Substitutions in an antibody Fv against a DUF306 protein

The starting design is an antibody Fv, a pair of heavy and light variable domains, set against a loop and a neighbouring strand of a DUF306 domain-containing protein from Cereibacter changlensis. The structures and binding effects described here, however plausible, are computed rather than measured.

Target sequence: MTGMPYPKSVSVIRGEERLTGCGGDPLSLLQGDWQVTRLEGMPSSGLTLEVAGDRLAGRSACNRYTTALTLTGETLTVAAPAATRMACPAAAMQTEAAFSALLGRVSGFDLGSDGALLLLGEGKELLRATR

Starting design: VH: QVQLQETGGGLVQPGGSMKISCVTSGFTFSEKFMSWVRQSPGKGLEWVAEILIREIEYTTYYAPSVKGRFTVSRDDSQNMVYLQMNNLRAEDTGIYYCAQDSTTKYVIIYWGQGTTVTVSS VL: DIVLTQTPLTLPVSPGQRATISCRASQSSGQSGSTSVNWYQQKPGQPPKLLVHAVTNLQSGVPARFSGSGSGTDFTLTIHPVEPEDFATYYCQQKWGEYLTFGGGTKLEIK

Here is the predicted structure of the unmutated complex.
Amino acid sequence: MTGMPYPKSVSVIRGEERLTGCGGDPLSLLQGDWQVTRLEGMPSSGLTLEVAGDRLAGRSACNRYTTALTLTGETLTVAAPAATRMACPAAAMQTEAAFSALLGRVSGFDLGSDGALLLLGEGKELLRATR
Amino acid sequence: QVQLQETGGGLVQPGGSMKISCVTSGFTFSEKFMSWVRQSPGKGLEWVAEILIREIEYTTYYAPSVKGRFTVSRDDSQNMVYLQMNNLRAEDTGIYYCAQDSTTKYVIIYWGQGTTVTVSS
Amino acid sequence: DIVLTQTPLTLPVSPGQRATISCRASQSSGQSGSTSVNWYQQKPGQPPKLLVHAVTNLQSGVPARFSGSGSGTDFTLTIHPVEPEDFATYYCQQKWGEYLTFGGGTKLEIK
């Protein structure tokens, strides 16, 4: 960093390892509504990511959730989500639990060459989503 | 410091109505789920109702014993949560606690001092 | 419906001894029962106070003499050693789907 915590250029969309930004909206590449297609490499359905500003919300199976995104330096943090608690079929409840636990492991993100959103953590892709 | 203070309890006849309130401070109220829990000598602690946050449409939940008779609501601009109680019964008698519910741990973290509701003829 | 049955109803102990309070759920709380059982302490004239959340995790400021354990349908709060300020009523609690359920309470009394 050239003495600024947020460089003027953001290069995540070019395949760089991490987001760097300053003076702009460092979460701008995450904005919008995403459909989760994979959890830790396994196909998934019924999960959405709806990003507005520093808020992340969406559907977690049959429930709605909301949480906060924090970008500190180059690390993305997802706060533990607040959610509704409707009872769902057992498989959906398992997906919801896995998704909630996964969000706590996120430490970064990237955009794939196809425009997919990747949430990263522990040195690997945790979740993949498309618009 | 977190503070929860209930008001509005008192004596009411069976079939009557009452609204109790809870004013809060010391936390970001609009980000927290809120619950009402009641306590009576014969039943101990009984969860009554919960209201979630604006981002998930202020979704509400009710214990079966009160569903259809009680309505929980909140005013985020005043840091207040309310419980409207209609068609009250003797078994609704008790101390009503306002409580901050955890959004992430399925637990009640902070409790108010309670307000007493007595349903008696 | 989840019913939480606490035993014993009343537990006489002397200061310095171990107190063990049991909470049994009528059915398991989903995929992991260990994440939903909480324990509260209530002294006369006071509201309940959270002691343990998610079966085993002590709330901030709770002394290490308190511990929670259990899985499936069987959960335990242990106090060792019991101190004079620990004489109170203890409640377990579980959240299942839309509902929140408390046990009937266990009164810890001086022996």

Numbering runs sequentially along each chain and follows no antibody scheme. Several binder residues gather around target Arg85. Heavy Glu50 forms a salt bridge with it, heavy Tyr61, heavy Tyr106 and light Lys95 lie against it, and heavy Tyr61 and light Gly97 make backbone hydrogen bonds with it.

Along the same loop, heavy Thr104 meets target Ala80, heavy Phe33 and Thr103 cover target Ala82, and heavy Leu52 and Thr59 rest on target Thr84. Heavy Ile56 spans loop and strand, touching target Ala83, Thr84, Arg64, Tyr65 and Thr66, the last of which also meets heavy Glu55. Light Gln31 reaches target Met93 in a helix.

The first candidate carries light G97I, which is predicted to benefit binding. This CDR-L3 position keeps its backbone hydrogen bond to target Arg85, and the new side chain settles against target Ala87, although light Gln31 loses its packing against target Met93. The likely gain is that isoleucine covers a nonpolar patch that glycine cannot reach. This design becomes the running best.

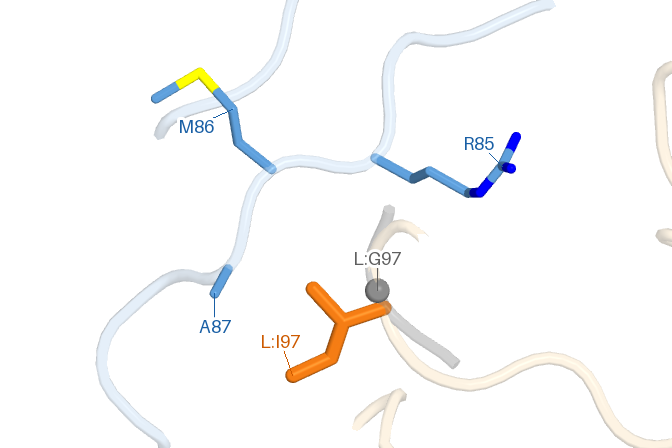
Light G97I beside target Arg85, Met86 and Ala87, with the old residue in gray, the new one in orange and the target's residues in blue. Only one of the repeated predictions is pictured each time, with dashes for its possible hydrogen bonds; some don't hold up in repeat predictions, and the text doesn't count them.

It would seem that light E98G leaves predicted affinity much lower. In the running best, light Glu98 makes a backbone hydrogen bond to target Arg85 and lies against target Met86; with glycine, the binder cannot be placed reliably. Removing the side chain may both cost that packing and loosen CDR-L3, so the glutamate stays.

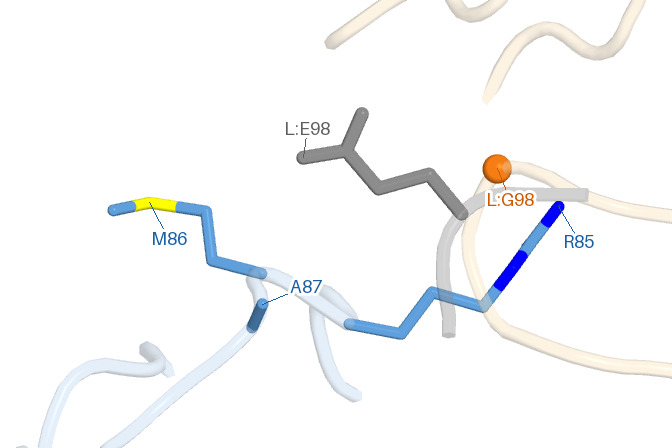
Light E98G, laid onto the earlier design's pose, with target Arg85, Met86 and Ala87.

The candidate carrying heavy L52F + light I97D is predicted to fall far short of the running best. No trustworthy pose emerges to show what becomes of the contacts of heavy Leu52 with target Thr84 and light Ile97 with target Ala87. The ring may crowd the threonine, or aspartate may put a charge on a nonpolar patch, but the two effects cannot be separated. Neither substitution is kept.

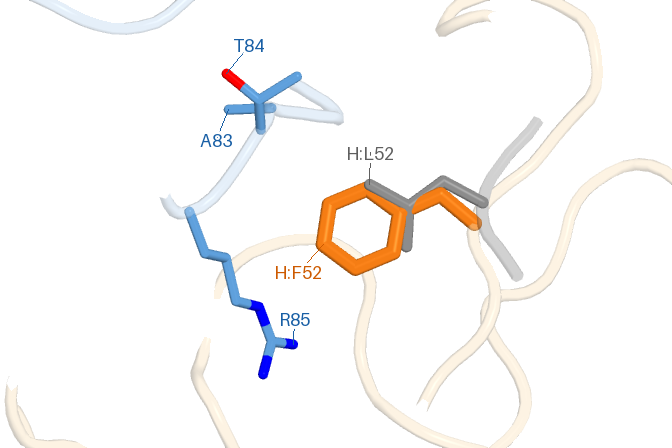
Heavy L52F with target Ala83, Thr84 and Arg85.

If heavy L52I + light G30R were adopted, binding would be expected to suffer badly. Heavy Leu52 rests on target Thr84, while light Gly30 has no steady partner, and the variant's placement is uncertain. Isoleucine branches closer to the backbone than leucine and may fit poorly, or arginine may disturb a CDR-L1 shape that glycine allows. The running best stands.

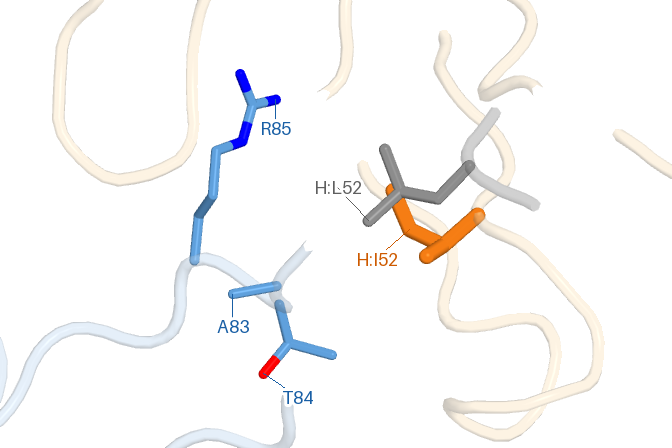
Heavy L52I with target Ala83, Thr84 and Arg85.

With heavy E55D + heavy T59D, the binder is predicted to bind about as before. Heavy Asp55 keeps the contact with target Thr66, adds a hydrogen bond to it and forms a salt bridge with target Arg55. Heavy Asp59 stays on target Thr84 and pairs with target Arg64. A close approach between the positive charges of light Lys95 and target Arg85 also disappears. These apparent gains bring no net advantage, perhaps because charged groups must shed water to pair, and the substitutions are not carried forward.

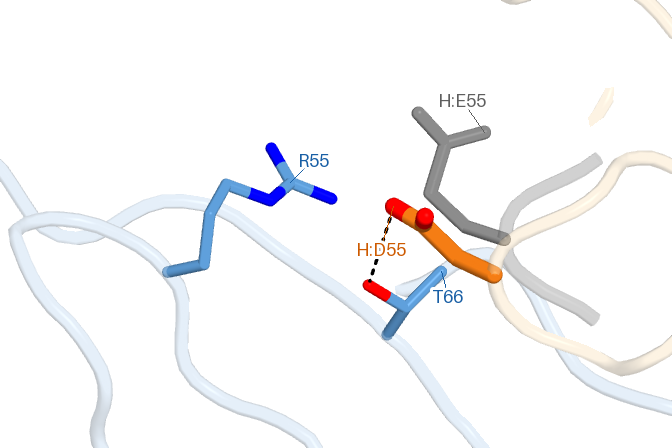
Heavy E55D with target Arg55 and Thr66.

For binding to the target, heavy E50W + light G30S is computed to be harmful. Tryptophan cannot replace the salt bridge from heavy Glu50 to target Arg85, and it needs much more room. That seems the likelier cause, since light Gly30 has no regular target contact, but the substitutions come together and yield no dependable pose. Both are dropped.

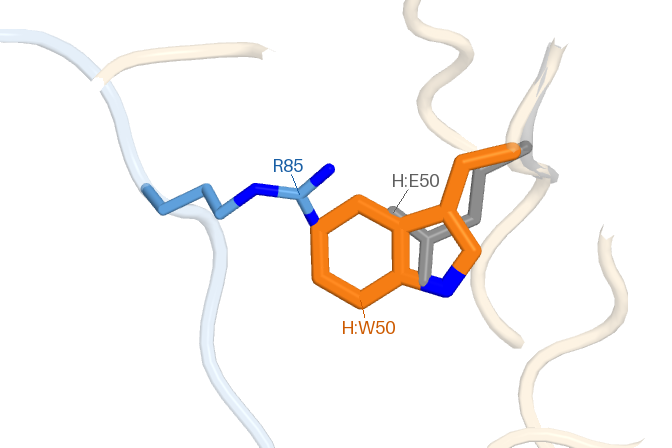
Heavy E50W, laid onto the earlier design's pose, with target Arg85.

Heavy I56L + light Q31F appears to leave predicted affinity higher. Heavy Leu56 touches the same target residues as the isoleucine it replaces: Arg64, Tyr65, Thr66, Ala82, Ala83 and Thr84. Light residue 31 goes from grazing target Met93 to grazing target Ala90. Elsewhere, heavy Thr104 gains target Pro81 and light Ile97 gains target Met93, while heavy Thr59 eases off target Thr84. The interface may be settling into better nonpolar packing, though neither substitution can be credited alone. Both enter the running best.

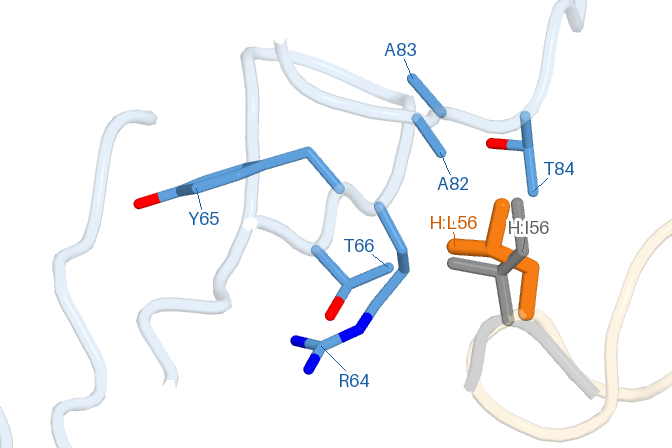
Heavy I56L with target Arg64, Tyr65, Thr66, Ala82, Ala83 and Thr84.

Carrying heavy F33Y, the binder underperforms the running best in modelled binding. Phenylalanine lies against target Ala82, whereas tyrosine trades that contact for a hydrogen bond to the backbone of target Ala83, and heavy Thr104 loses target Pro81. Making room for the hydroxyl probably costs more in packing than the bond returns. Phenylalanine stays.

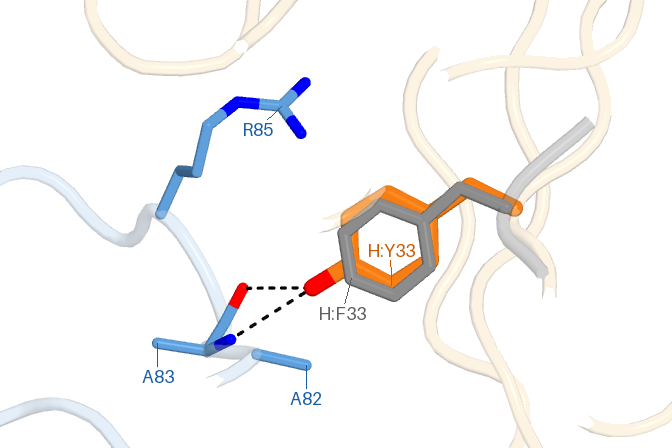
Heavy F33Y with target Ala82, Ala83 and Arg85.

Were heavy E50D + light E98L made, predicted binding would be severely compromised. Beforehand, heavy Glu50 pairs with target Arg85, and light Glu98 only brushes target Arg85, Met86 and Ala87; afterwards, the binding arrangement is unresolved. Aspartate keeps the charge but may be too short for the salt bridge, and leucine may not support CDR-L3 as glutamate does. Either could be responsible, and both glutamates remain.

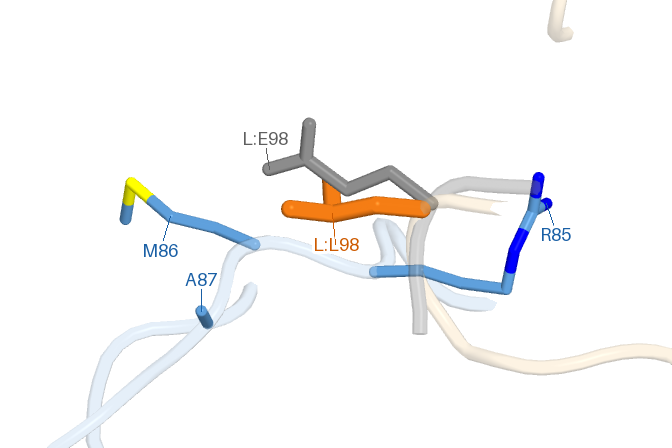
Light E98L, laid onto the earlier design's pose, with target Arg85, Met86 and Ala87.

With heavy T104I, the binder is expected to hold the target less tightly. Threonine in this CDR-H3 position touches target Ala80 and Pro81, but isoleucine keeps only Ala80. Heavy Thr59 regains target Thr84 and light Glu98 regains target Met86, without making up the difference. The larger side chain or the missing hydroxyl may alter how the loop sits, so threonine is retained.

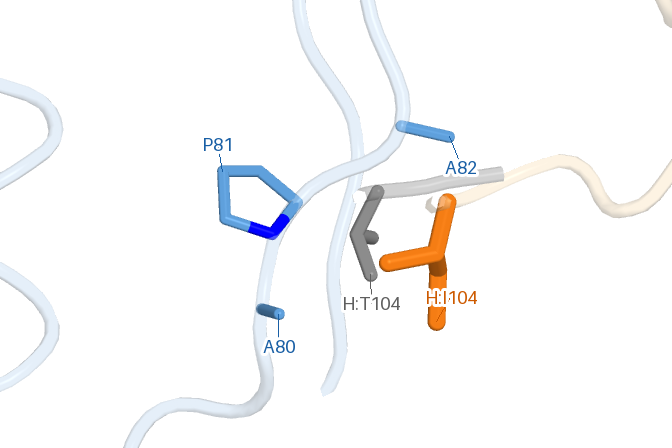
Heavy T104I with target Ala80, Pro81 and Ala82.

The predicted effect of heavy F33L + heavy T59S on binding is very harmful. Heavy Leu33 still meets target Ala82, and heavy Ser59 skims target Thr84 just as threonine does, so the contacts do not explain the loss. One possibility is that the flat ring of heavy Phe33 fills space that leucine cannot, but the serine may contribute too. The pair is set aside.

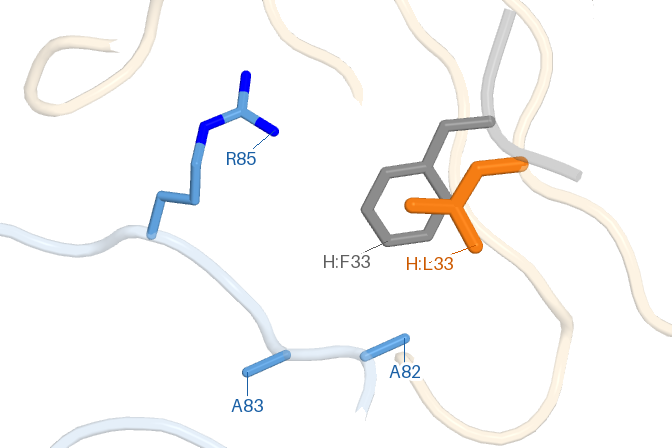
Heavy F33L with target Ala82, Ala83 and Arg85.

It would seem that light K95L + light I97F raises computed affinity. Light Leu95 lies against target Arg85 as lysine does, and light Phe97 preserves the backbone hydrogen bond to that arginine and the contacts with target Ala87 and Met93. Although the partners are the same, leucine removes a positive charge beside the arginine, and an aromatic ring offers the methionine a broader face. Either could account for the gain, which comes even though heavy Thr104 loses target Pro81. This candidate becomes the running best.

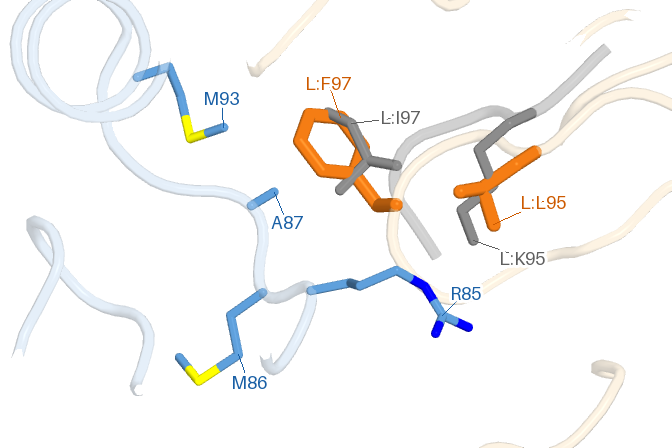
Light K95L + light I97F with target Arg85, Met86, Ala87 and Met93.

The candidate with heavy L52D + light F97M falls far below the running best in predicted binding. Where heavy Leu52 rests on target Thr84, aspartate hardly reaches that residue or target Ala83. Light Met97 keeps target Ala87 but loses target Met93 and the backbone hydrogen bond to target Arg85. Both chains give up contacts, so both substitutions may contribute, and neither is kept.

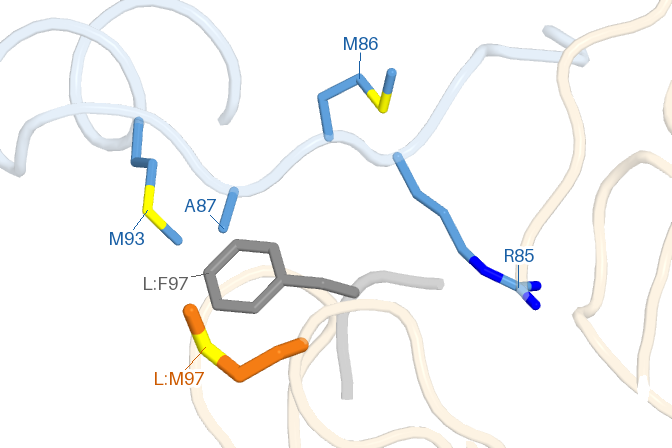
Light F97M with target Arg85, Met86, Ala87 and Met93.

If heavy L52G + light S32N were introduced, binding would be expected to weaken greatly. Glycine removes the side chain that covers target Thr84, while asparagine enlarges a residue that just skims target Met93, Glu96 and Ala97. The variant has no reliable pose and is dropped. Every candidate that replaces heavy Leu52 has fared much worse, which suggests a need for leucine's shape, although each also carries a second substitution.

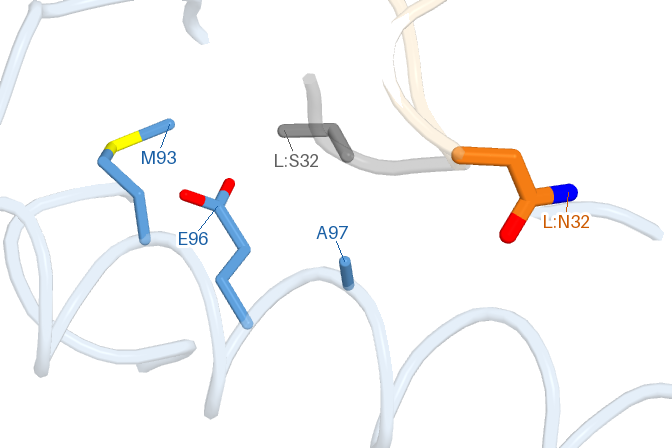
Light S32N, laid onto the earlier design's pose, with target Met93, Glu96 and Ala97.

With heavy E55S, the modelled binder may well bind less tightly. Serine touches target Thr66 as glutamate does, but the binder shifts on the target. So small a side chain may be less able to steady CDR-H2 against the strand. Glutamate stays.

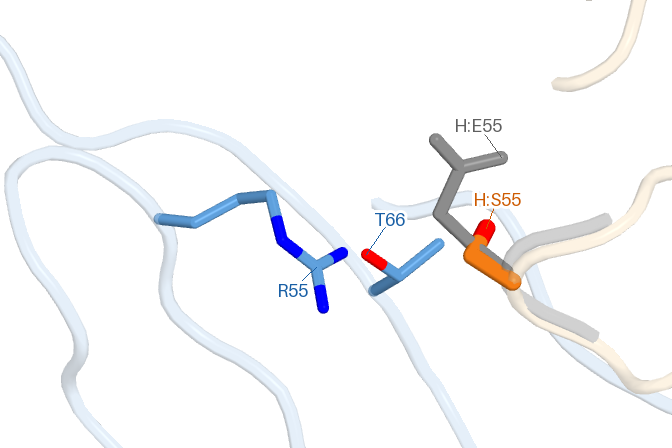
Heavy E55S with target Arg55 and Thr66.

For predicted binding, heavy E55N + light G33K is about neutral. Heavy Asn55 maintains the contact with target Thr66, and light residue 33 goes from a faint touch on target Ala97 to no steady contact. Alongside the aspartate and serine candidates, this suggests that heavy position 55 needs a polar side chain longer than serine more than it needs a charge, though the accompanying substitutions could mask an effect. The running best is unchanged.

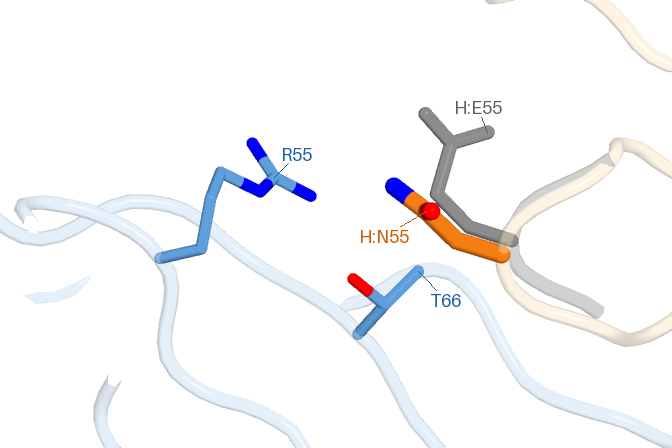
Heavy E55N with target Arg55 and Thr66.

Light F97Y seems to leave predicted affinity about where it was. Tyrosine keeps the backbone hydrogen bond to target Arg85 and covers target Ala87 and Met93 as phenylalanine does. The ring presumably does the work, with the hydroxyl simply tolerated, and phenylalanine is retained.

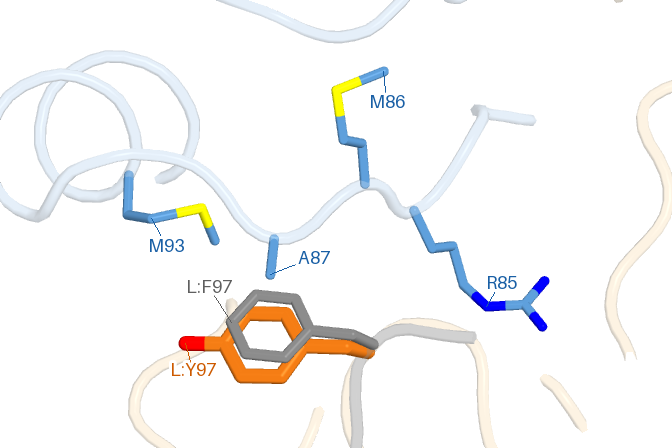
Light F97Y with target Arg85, Met86, Ala87 and Met93.

The best design overall differs from the start by heavy I56L + light Q31F + light K95L + light G97F, the last reached by way of isoleucine. It is predicted to bind far better than the starting design, and its interface is modelled with confidence.

Final design: VH: QVQLQETGGGLVQPGGSMKISCVTSGFTFSEKFMSWVRQSPGKGLEWVAEILIRELEYTTYYAPSVKGRFTVSRDDSQNMVYLQMNNLRAEDTGIYYCAQDSTTKYVIIYWGQGTTVTVSS VL: DIVLTQTPLTLPVSPGQRATISCRASQSSGFSGSTSVNWYQQKPGQPPKLLVHAVTNLQSGVPARFSGSGSGTDFTLTIHPVEPEDFATYYCQQLWFEYLTFGGGTKLEIK

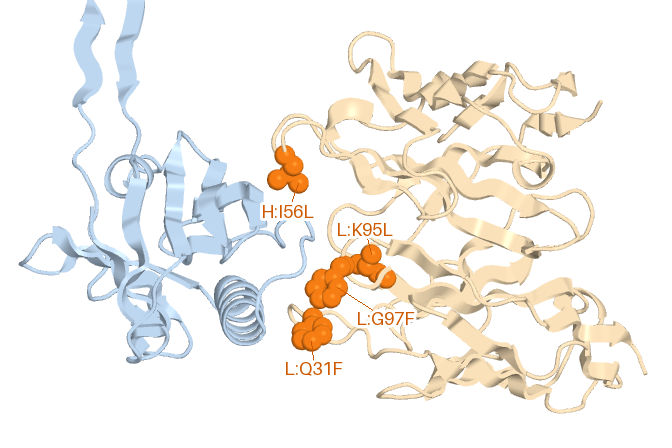
The whole final complex, with the target in pale blue, the binder in pale orange and the side chains that differ from the start as orange spheres.

The predictions favor a binder built around target Arg85. Heavy Glu50 supplies the opposite charge, heavy Tyr61 and Tyr106 flank the arginine while hydrogen bonding to the target loop's backbone, and light positions 97 and 98 add backbone hydrogen bonds. Uncharged leucine at light 95 is favored together with an aromatic ring at light 97, where phenylalanine or tyrosine covers target Ala87 and Met93. Light 98 is best left as glutamate.

Along the rest of the loop and the strand, the predictions favor closely fitting side chains: phenylalanine at heavy 33 on target Ala82, leucine at heavy 52 on target Thr84, leucine at heavy 56 between loop and strand, and threonine at heavy 104 on target Ala80. Against target Thr66, heavy 55 appears to accept glutamate, aspartate or asparagine.

The clearest things to avoid are glycine at light 98, tyrosine at heavy 33, isoleucine at heavy 104 and serine at heavy 55, each predicted to weaken binding on its own. Replacing heavy Glu50 or Leu52, or removing the ring of heavy Phe33, also looks costly, though that evidence comes from paired substitutions. Extra salt bridges to target Arg55 and Arg64 bring no predicted gain. What the predictions reward is nonpolar packing added around an intact set of polar contacts with target Arg85.